Researcher: The target is a bacterial transcriptional regulator, possibly one domain of it: MPEITRFYGIVIKMYFGDHLPPHFHAIYGEYVGMFNINTLEMIEGDLPKRAREMIIEWASKYQNELLDIWESQKFIRLPGLE

The starting binder is an antibody Fv: VH: EVQLVESGGGLVQPGGSLRLSCAASGFTFSEYAMNWVRQAPGKGLEWVSWILALINLTYYADSVKGRFTISRDNAKNSLSLQMNSLRDEDTAVYYCARLFTTKEGNGLDVWGQGTTVTVSS VL: DIQMTQSPSSVSASVGDRVTITCRASQGIGNSFAWYQQKPGKAPKFLIYAYDILQSGVPSRFSGSGSGTDFTLTISSLQPEDFATYYCLQHTRGTVTFGGGTKVEIK

In silico complex, binder last:
């Protein structure tokens, strides 16, 4: 599973090749969440609220890039959250 | 019962302001992104704005950017739309709508019945 | 800016007819696509999401299909209560865009 970025102990990864809507996974220690890229909502999993806030802030800044990666199915690393 | 009720519509002159409200009930409002959608008389649906649930992040249609401000008060289960510098083309029925997201997809699943804004000299 | 081109703008059909409505996106939107039904004086009703998943309570005569940029709503056997305007919707790249609508009139 290609790592897209990491920040503040959070690792962002994407999987390709399923029929689900555009999504990514965020891993924070033992917590894992799945996020819809278009709606920026966590659709599965469990993450502390502060981690969810940082993930959504990051994803909103790079939403177009995440969708470009999803559509092309070509891995590209992105900047983290500063 | 899940319900959205809009209010605050009325008649206003061009250049004026109005504030719309949407009262939510029957669901955990603070967990859902919310939208405003409008429909001019005899015309189709036009999305106006949406606001995320968890963080205060907002999106606007180009036609209203800079003039309209979406906001929410999760303690009061209310969504608001502040409309400034109103124009004739802002005349419409304004709906609030809830964003529903699952693993399978998303959509605007619950709608209010709308409030009418008329911008006229 | 993503445009949603819906066709036809209107259709007249008889009860029992098969009705097909199409919507085309100006660029790829994946499966972030939905169909709505609106009757005069009423708020839109959520019919289909992810282009082919029926919302709970929607009759099985409604179906959706599509790929990438081209999407179709089909009513397999038109009923009197299906007289309405139908809208497609996309939600990607921070925006929400409706199609222009298709008015279905009973002949």

How does it sit?

Modeller: Every structure and binding outcome here is computed, not measured. H: and L: mark the binder's heavy and light chains, each numbered sequentially, and unprefixed residues belong to the target.

The Fv gathers around a target loop, where H:Trp50, H:Leu99, H:Asn106 and L:His91 lie against Thr39. H:Thr101 nestles among Asn36, Thr39, Glu41 and Ile43, hydrogen bonding to Thr39 and Glu41. The H:Ala33 backbone also bonds to Glu41, L:His91 and L:Thr92 bond to Asn38, and H:Lys103 pairs with Glu44.

On one side, H:Leu54 and H:Ile55 cover the helical surface around Glu53 and Ile56. On the other, L:Arg93 forms salt bridges with Asp68 and Glu71, and the L:Gly94 backbone bonds to Gln63.

Researcher: What does H:Thr102Ile, in CDR-H3, do?

Modeller: It is predicted to be advantageous, and this design becomes the incumbent, the base for further swaps. Threonine and isoleucine both only graze Ile43. A more hydrophobic side chain may suit that nonpolar neighbour, but the contacts show no clear cause.

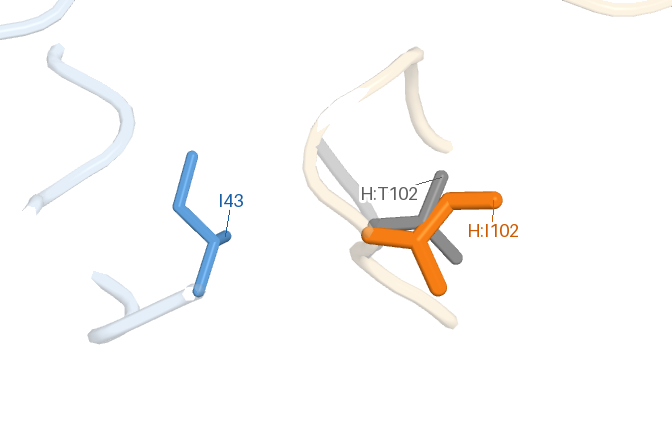
H:Thr102Ile beside Ile43, with the old side chain gray, the new one orange and the target blue. The close-ups each come from a single predicted structure, whose polar contacts are dashed; the description keeps to bonds found in a majority of the models.

Researcher: And H:Gly105Phe+L:Arg93Tyr, in CDR-H3 and CDR-L3?

Modeller: That design ranks far lower than the incumbent. H:Gly105 only brushes Pro21, but L:Arg93, besides its salt bridges, lies along Leu67, bonds to the Asn64 backbone and reaches Asn38 through its own backbone. The variant cannot be placed reliably, so its contacts are unknown. Losing the positive charge is a plausible cause, though replacing a flexible glycine with a bulky ring could also matter.

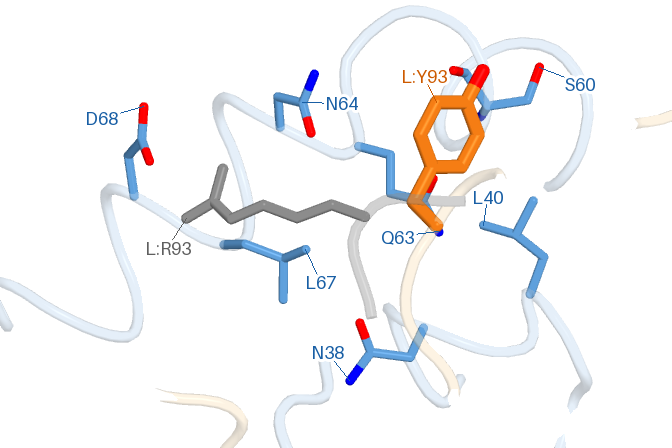
L:Arg93Tyr, overlaid on the earlier design's pose, with target Asn38, Asn64, Leu67 and Asp68.

Researcher: How does H:Ile55Gln+L:Gly94Asp fare?

Modeller: It is expected to reduce affinity sharply. In the incumbent, H:Ile55 of CDR-H2 rests on Glu53, Ile56 and Glu57, and L:Gly94 bonds to Gln63. No dependable binding geometry emerges for the variant. Glutamine gives up hydrophobic surface, and aspartate may constrain CDR-L3 while adding negative charge toward an acidic helix, but their effects cannot be separated.

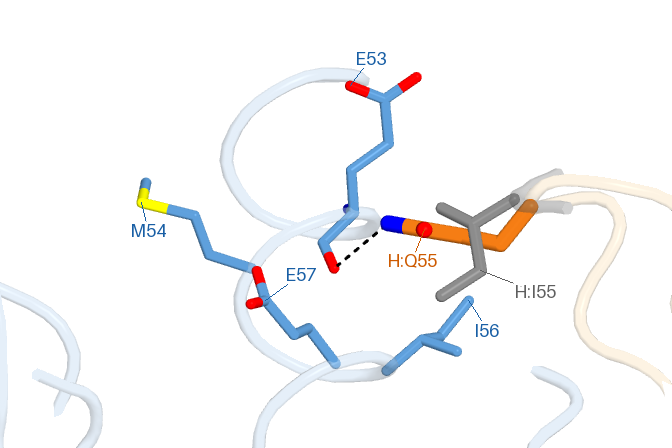
H:Ile55Gln with target Glu53, Met54, Ile56 and Glu57.

Researcher: What about H:Trp50Thr, in CDR-H2?

Modeller: The swap is predicted to be damaging. Tryptophan's broad ring lies against Thr39, whereas threonine keeps no consistent contact, probably because it is too short. The light chain's bonds shift too: L:Thr92 loses its hydrogen bond to Asn38, while L:Gly94 gains one to that residue's backbone. The tryptophan stays.

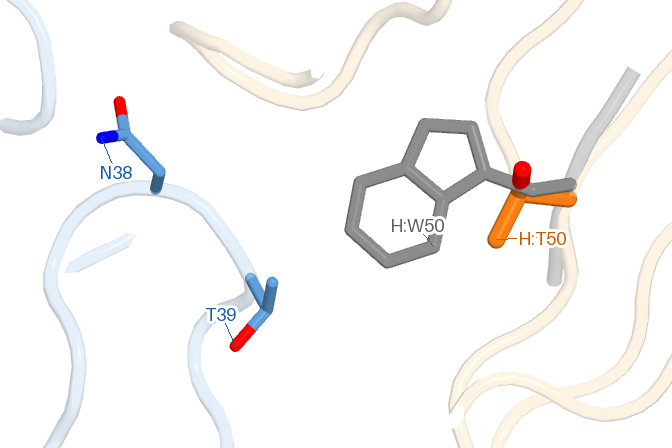
H:Trp50Thr with target Asn38 and Thr39.

Researcher: What happens with the charge reversal H:Glu104Lys?

Modeller: It is predicted to be tolerated, with no clear gain, so the incumbent stands. Either side chain merely skims Pro21, which suggests that charge matters little at this CDR-H3 position.

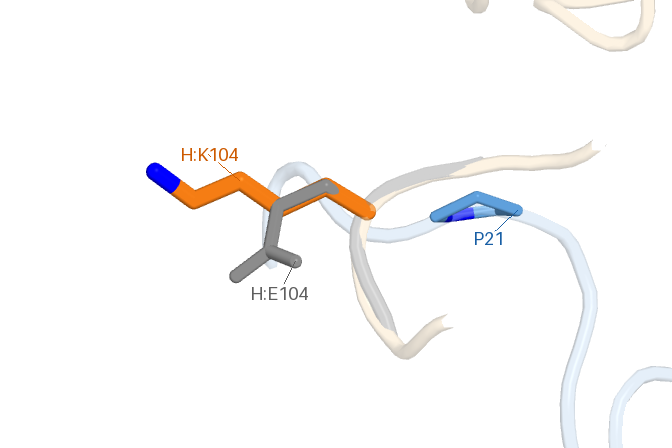
H:Glu104Lys with target Pro21.

Researcher: And H:Leu52Ile+L:Arg93Pro?

Modeller: Together they are predicted to be severely damaging. H:Leu52, in CDR-H2, sits against Leu40, while isoleucine only grazes Thr39, Leu40 and Ile56. L:Pro93 touches Gln63 and Leu67 but loses arginine's salt bridges and hydrogen bonds, and the bond from L:Thr92 to Asn38 also goes. Proline has neither a charge nor a backbone NH, making it the likelier cause, though it is not isolated here.

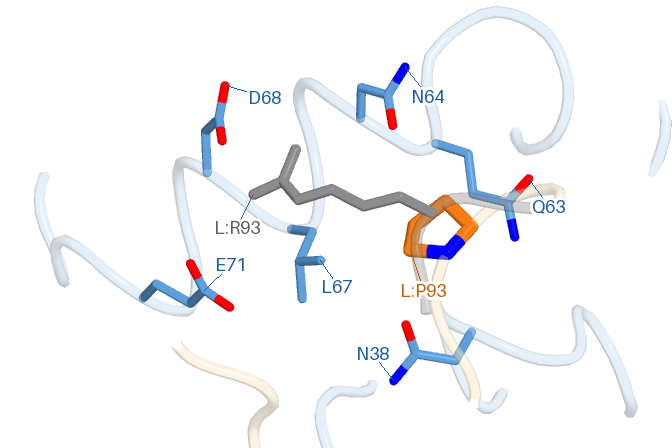
L:Arg93Pro with target Asn38, Gln63, Asn64, Leu67, Asp68 and Glu71.

Researcher: Where does H:Asn106His, in CDR-H3, rank?

Modeller: About level with the incumbent, so it is not carried forward. Histidine leans on Thr39 just as asparagine does, and either polar side chain seems adequate for that contact.

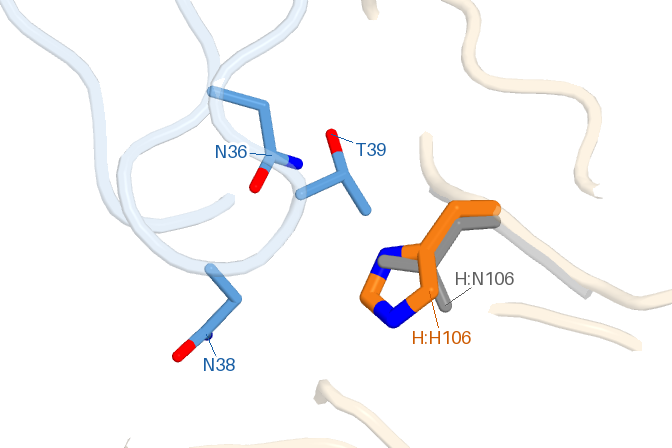
H:Asn106His with target Asn36, Asn38 and Thr39.

Researcher: What comes of H:Leu52Val+H:Leu57Thr, both in CDR-H2?

Modeller: The pair is expected to enhance affinity and joins H:Thr102Ile in the new incumbent. H:Val52 settles against Ile56, where leucine favors Leu40, exchanging one hydrophobic partner for another. H:Thr57, like the leucine it replaces, hardly reaches Ser60. Elsewhere, H:Glu31 gains a salt bridge with Arg52 and L:His91 regains its bond to the Asn38 backbone, while H:Leu54 leaves Lys49. Smaller side chains may let the Fv seat differently, but neither swap can take the credit alone.

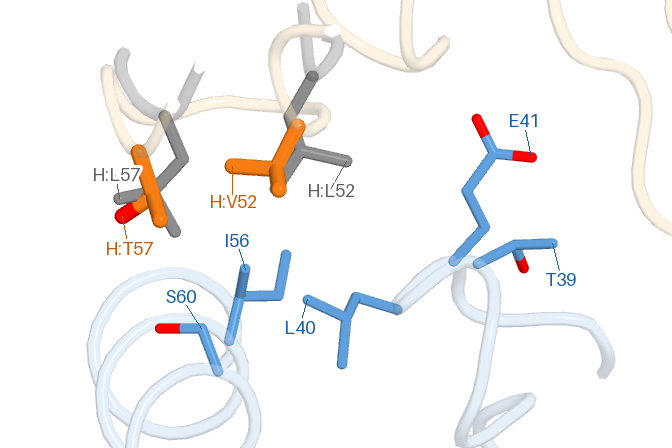
H:Leu52Val+H:Leu57Thr with target Thr39, Leu40, Glu41, Ile56 and Ser60.

Researcher: How about H:Glu31Tyr+H:Thr57Lys?

Modeller: This design ranks lower and is set aside. Tyrosine in CDR-H1 gives up the salt bridge with Arg52 for a glancing contact with Glu41. H:Lys57 now rests on Ser60, and H:Leu54 returns to Lys49. The lost charge pair may outweigh that added packing, although the lysine could carry its own cost.

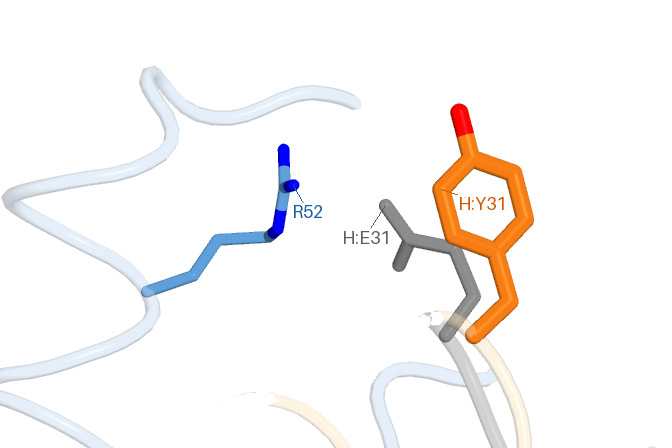
H:Glu31Tyr with target Arg52.

Researcher: And H:Ala33Ser, in CDR-H1?

Modeller: It is expected to reduce affinity. Serine keeps the backbone bond to Glu41 and adds one from its hydroxyl. However, H:Val52 moves from Ile56 to Leu40, H:Leu54 loses Glu53, and L:His91 loses its bond to Asn38. The new hydrogen bond seems to come at the expense of the wider fit, and alanine stays.

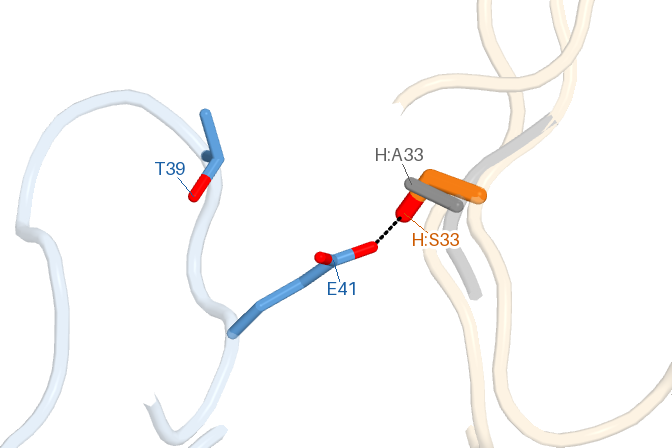
H:Ala33Ser with target Thr39 and Glu41.

Researcher: What does H:Leu99Glu do in CDR-H3?

Modeller: Predicted affinity is essentially unchanged, and so is the incumbent. Glutamate keeps leucine's contact with Thr39, perhaps through its methylene groups, and both it and H:Ala33 now press against Glu41. In exchange, H:Thr101 loses its packing against Thr39 and L:Arg93 its backbone bond to Asn38. The gains and losses may cancel.

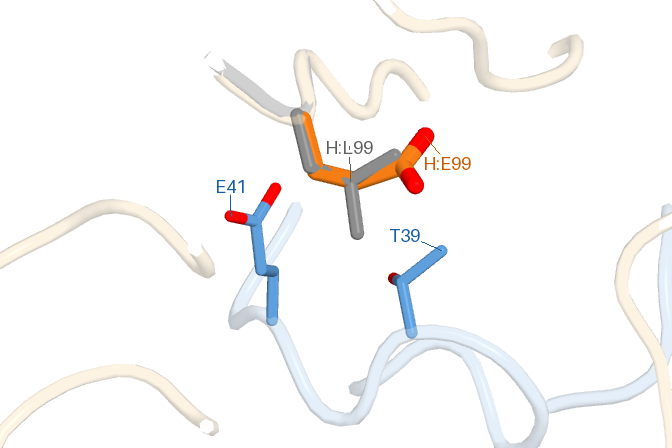
H:Leu99Glu with target Thr39 and Glu41.

Researcher: And H:Thr101Phe, in the same loop?

Modeller: It ranks far lower. Threonine fits among Asn36, Thr39, Glu41 and Ile43, offering a hydroxyl to Thr39 and Glu41 and a backbone bond to Glu41. Phenylalanine loses those bonds and only lies against Glu41. Its ring is probably too large for the niche. H:Val52 also shifts to Leu40, and a new bond from H:Tyr59 to Gln63 does not compensate.

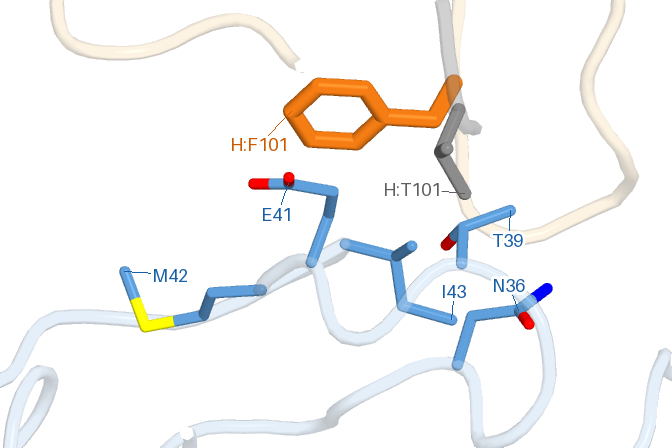
H:Thr101Phe with target Asn36, Thr39, Glu41, Met42 and Ile43.

Researcher: What is the prediction for L:Arg93Asp?

Modeller: It is expected to reduce affinity greatly. Arginine's long, positive side chain spans Leu67 and pairs with Asp68 and Glu71. The variant has no trustworthy pose, but a short, negative aspartate would presumably lose that reach and repel those carboxylates. As a lone swap, it shows that this position matters to the predictions in its own right.

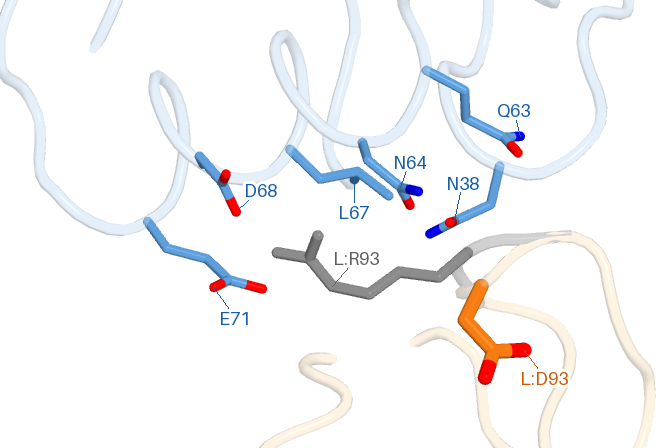
L:Arg93Asp, overlaid on the earlier design's pose, with target Asn38, Asn64, Leu67, Asp68 and Glu71.

Researcher: How does H:Leu99Tyr compare with the incumbent?

Modeller: It is predicted to be damaging. Tyrosine meets Thr39 as leucine does, H:Ala33 gains packing against Glu41, and L:Arg93 loses its backbone bond to Asn38. The tolerated glutamate causes those same shifts, so they do not explain the drop. The rigid ring may simply be harder to accommodate.

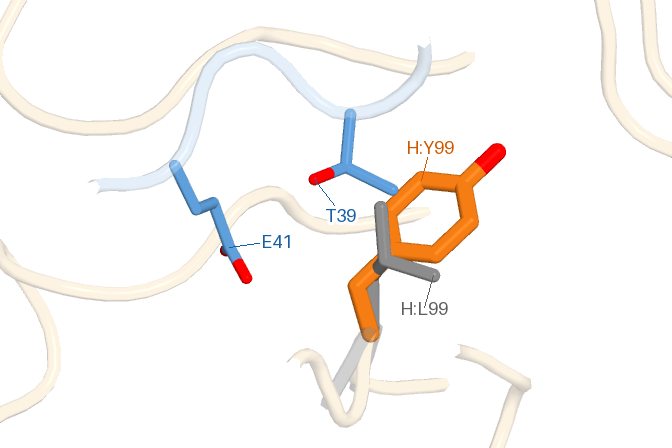
H:Leu99Tyr with target Thr39 and Glu41.

Researcher: What about H:Thr101His?

Modeller: A large reduction in affinity is expected. Histidine touches and hydrogen bonds to Glu41, but gives up Asn36, Thr39 and Ile43. Although H:Tyr59 picks up Leu40 and Gln63, the light chain loses contacts from L:Asn31 to Pro21, L:His91 to Asn38 and L:Gly94 to Gln63. Taken with phenylalanine, this suggests that polarity is not enough here and the side chain must also be small.

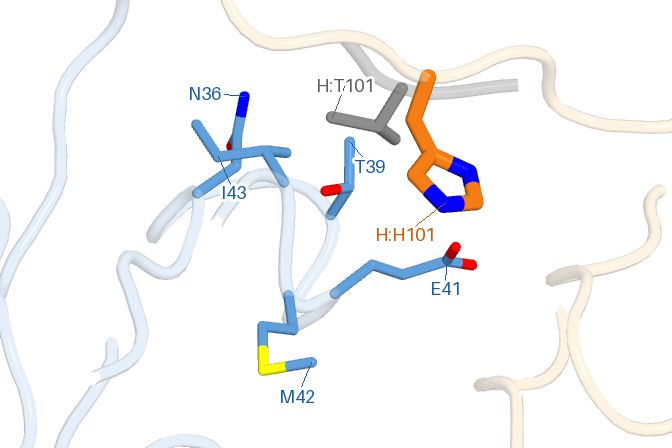
H:Thr101His with target Asn36, Thr39, Glu41, Met42 and Ile43.

Researcher: And H:Leu54Ile+H:Tyr59Leu, in CDR-H2?

Modeller: That design ranks much lower. H:Ile54 keeps leucine's contacts with Arg52, Glu53 and Ile56, while H:Leu59 loses tyrosine's light touch on Leu40, Ser60 and Gln63. H:Trp50 gains Leu40, but H:Glu31 parts from Arg52, H:Val52 leaves Ile56, and H:Thr101 loses a hydrogen bond to Glu41. Altered branching or the missing ring may unsettle the heavy chain, and the pair cannot tell us which.

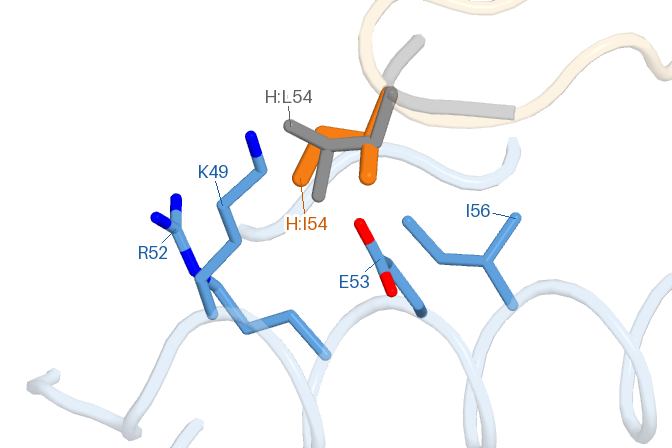
H:Leu54Ile with target Lys49, Arg52, Glu53 and Ile56.

Researcher: What follows from H:Tyr32Leu, in CDR-H1?

Modeller: The swap is predicted to be tolerated, without displacing the incumbent. Both residues only brush Glu41, so the aromatic ring appears to add little to the interface.

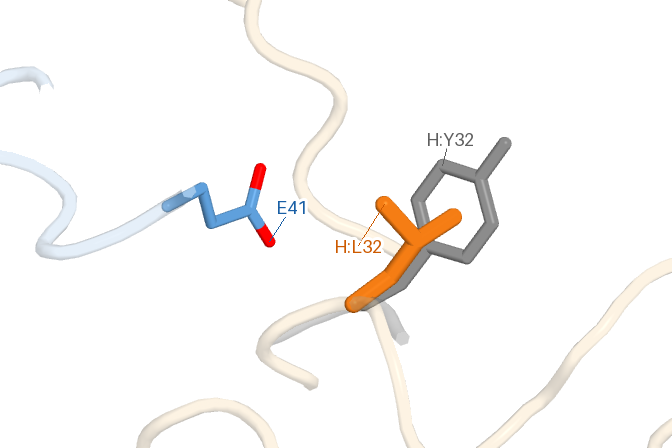
H:Tyr32Leu with target Glu41.

Researcher: And H:Glu104Phe?

Modeller: It ranks about the same and is not kept. Glutamate skims Pro21, whereas phenylalanine lies against Leu20. That hydrophobic contact brings no evident gain, which, together with the lysine result, suggests a permissive position at the rim.

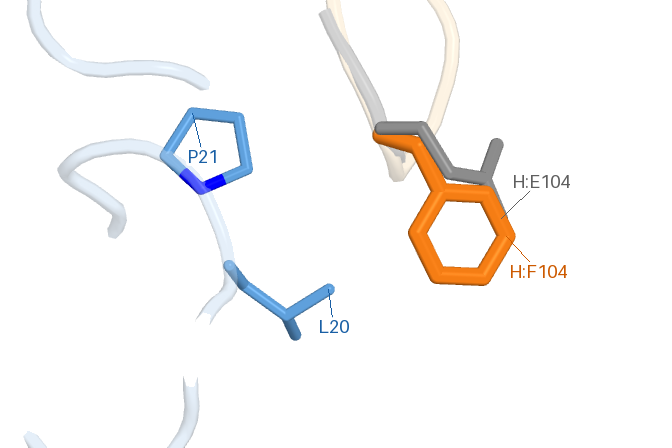
H:Glu104Phe with target Leu20 and Pro21.

Researcher: Which design is best overall?

Modeller: The one carrying H:Leu52Val+H:Leu57Thr+H:Thr102Ile. It ranks far higher than the start, and its interface is predicted with confidence.

Its sequence is: VH: EVQLVESGGGLVQPGGSLRLSCAASGFTFSEYAMNWVRQAPGKGLEWVSWIVALINTTYYADSVKGRFTISRDNAKNSLSLQMNSLRDEDTAVYYCARLFTIKEGNGLDVWGQGTTVTVSS VL: DIQMTQSPSSVSASVGDRVTITCRASQGIGNSFAWYQQKPGKAPKFLIYAYDILQSGVPSRFSGSGSGTDFTLTISSLQPEDFATYYCLQHTRGTVTFGGGTKVEIK

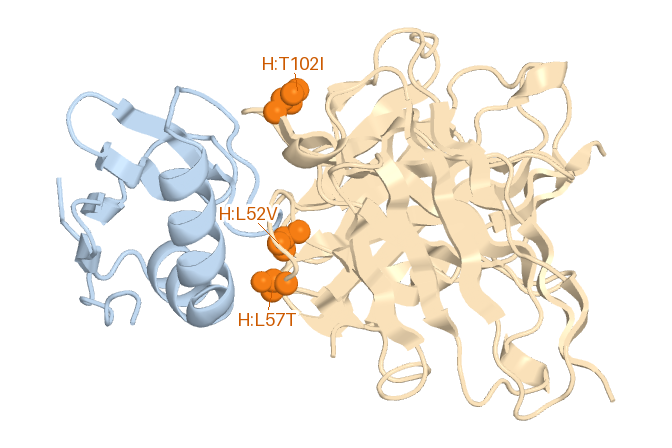
The whole final complex, with the target pale blue, the binder pale orange and the side chains that differ from the start as orange spheres.

Researcher: So what does this target want from a binder?

Modeller: The predictions favor a close fit around the loop from Asn38 to Glu41. That means a small, hydrogen-bonding residue at H:Thr101, a broad ring at H:Trp50, and alanine over serine at H:Ala33. They also favor a long, positive side chain at L:Arg93, facing Asp68 and Glu71.

Along the helix bearing Ile56, the preferred design offers hydrophobic H:Val52, H:Leu54 and H:Ile55, with a small H:Thr57 nearby and an acidic H:Glu31 opposite Arg52, though that evidence comes from paired swaps. H:Ile102 is favored over threonine despite scant contact. There is some freedom at H:Tyr32, H:Glu104 and H:Asn106, and H:Leu99 accepts glutamate.

The predictions argue against rings in place of H:Thr101 or H:Leu99, shrinking H:Trp50, and removing or reversing the charge of L:Arg93. They also caution against judging a swap by the contact it adds, since a local gain can come with losses across the rest of the interface.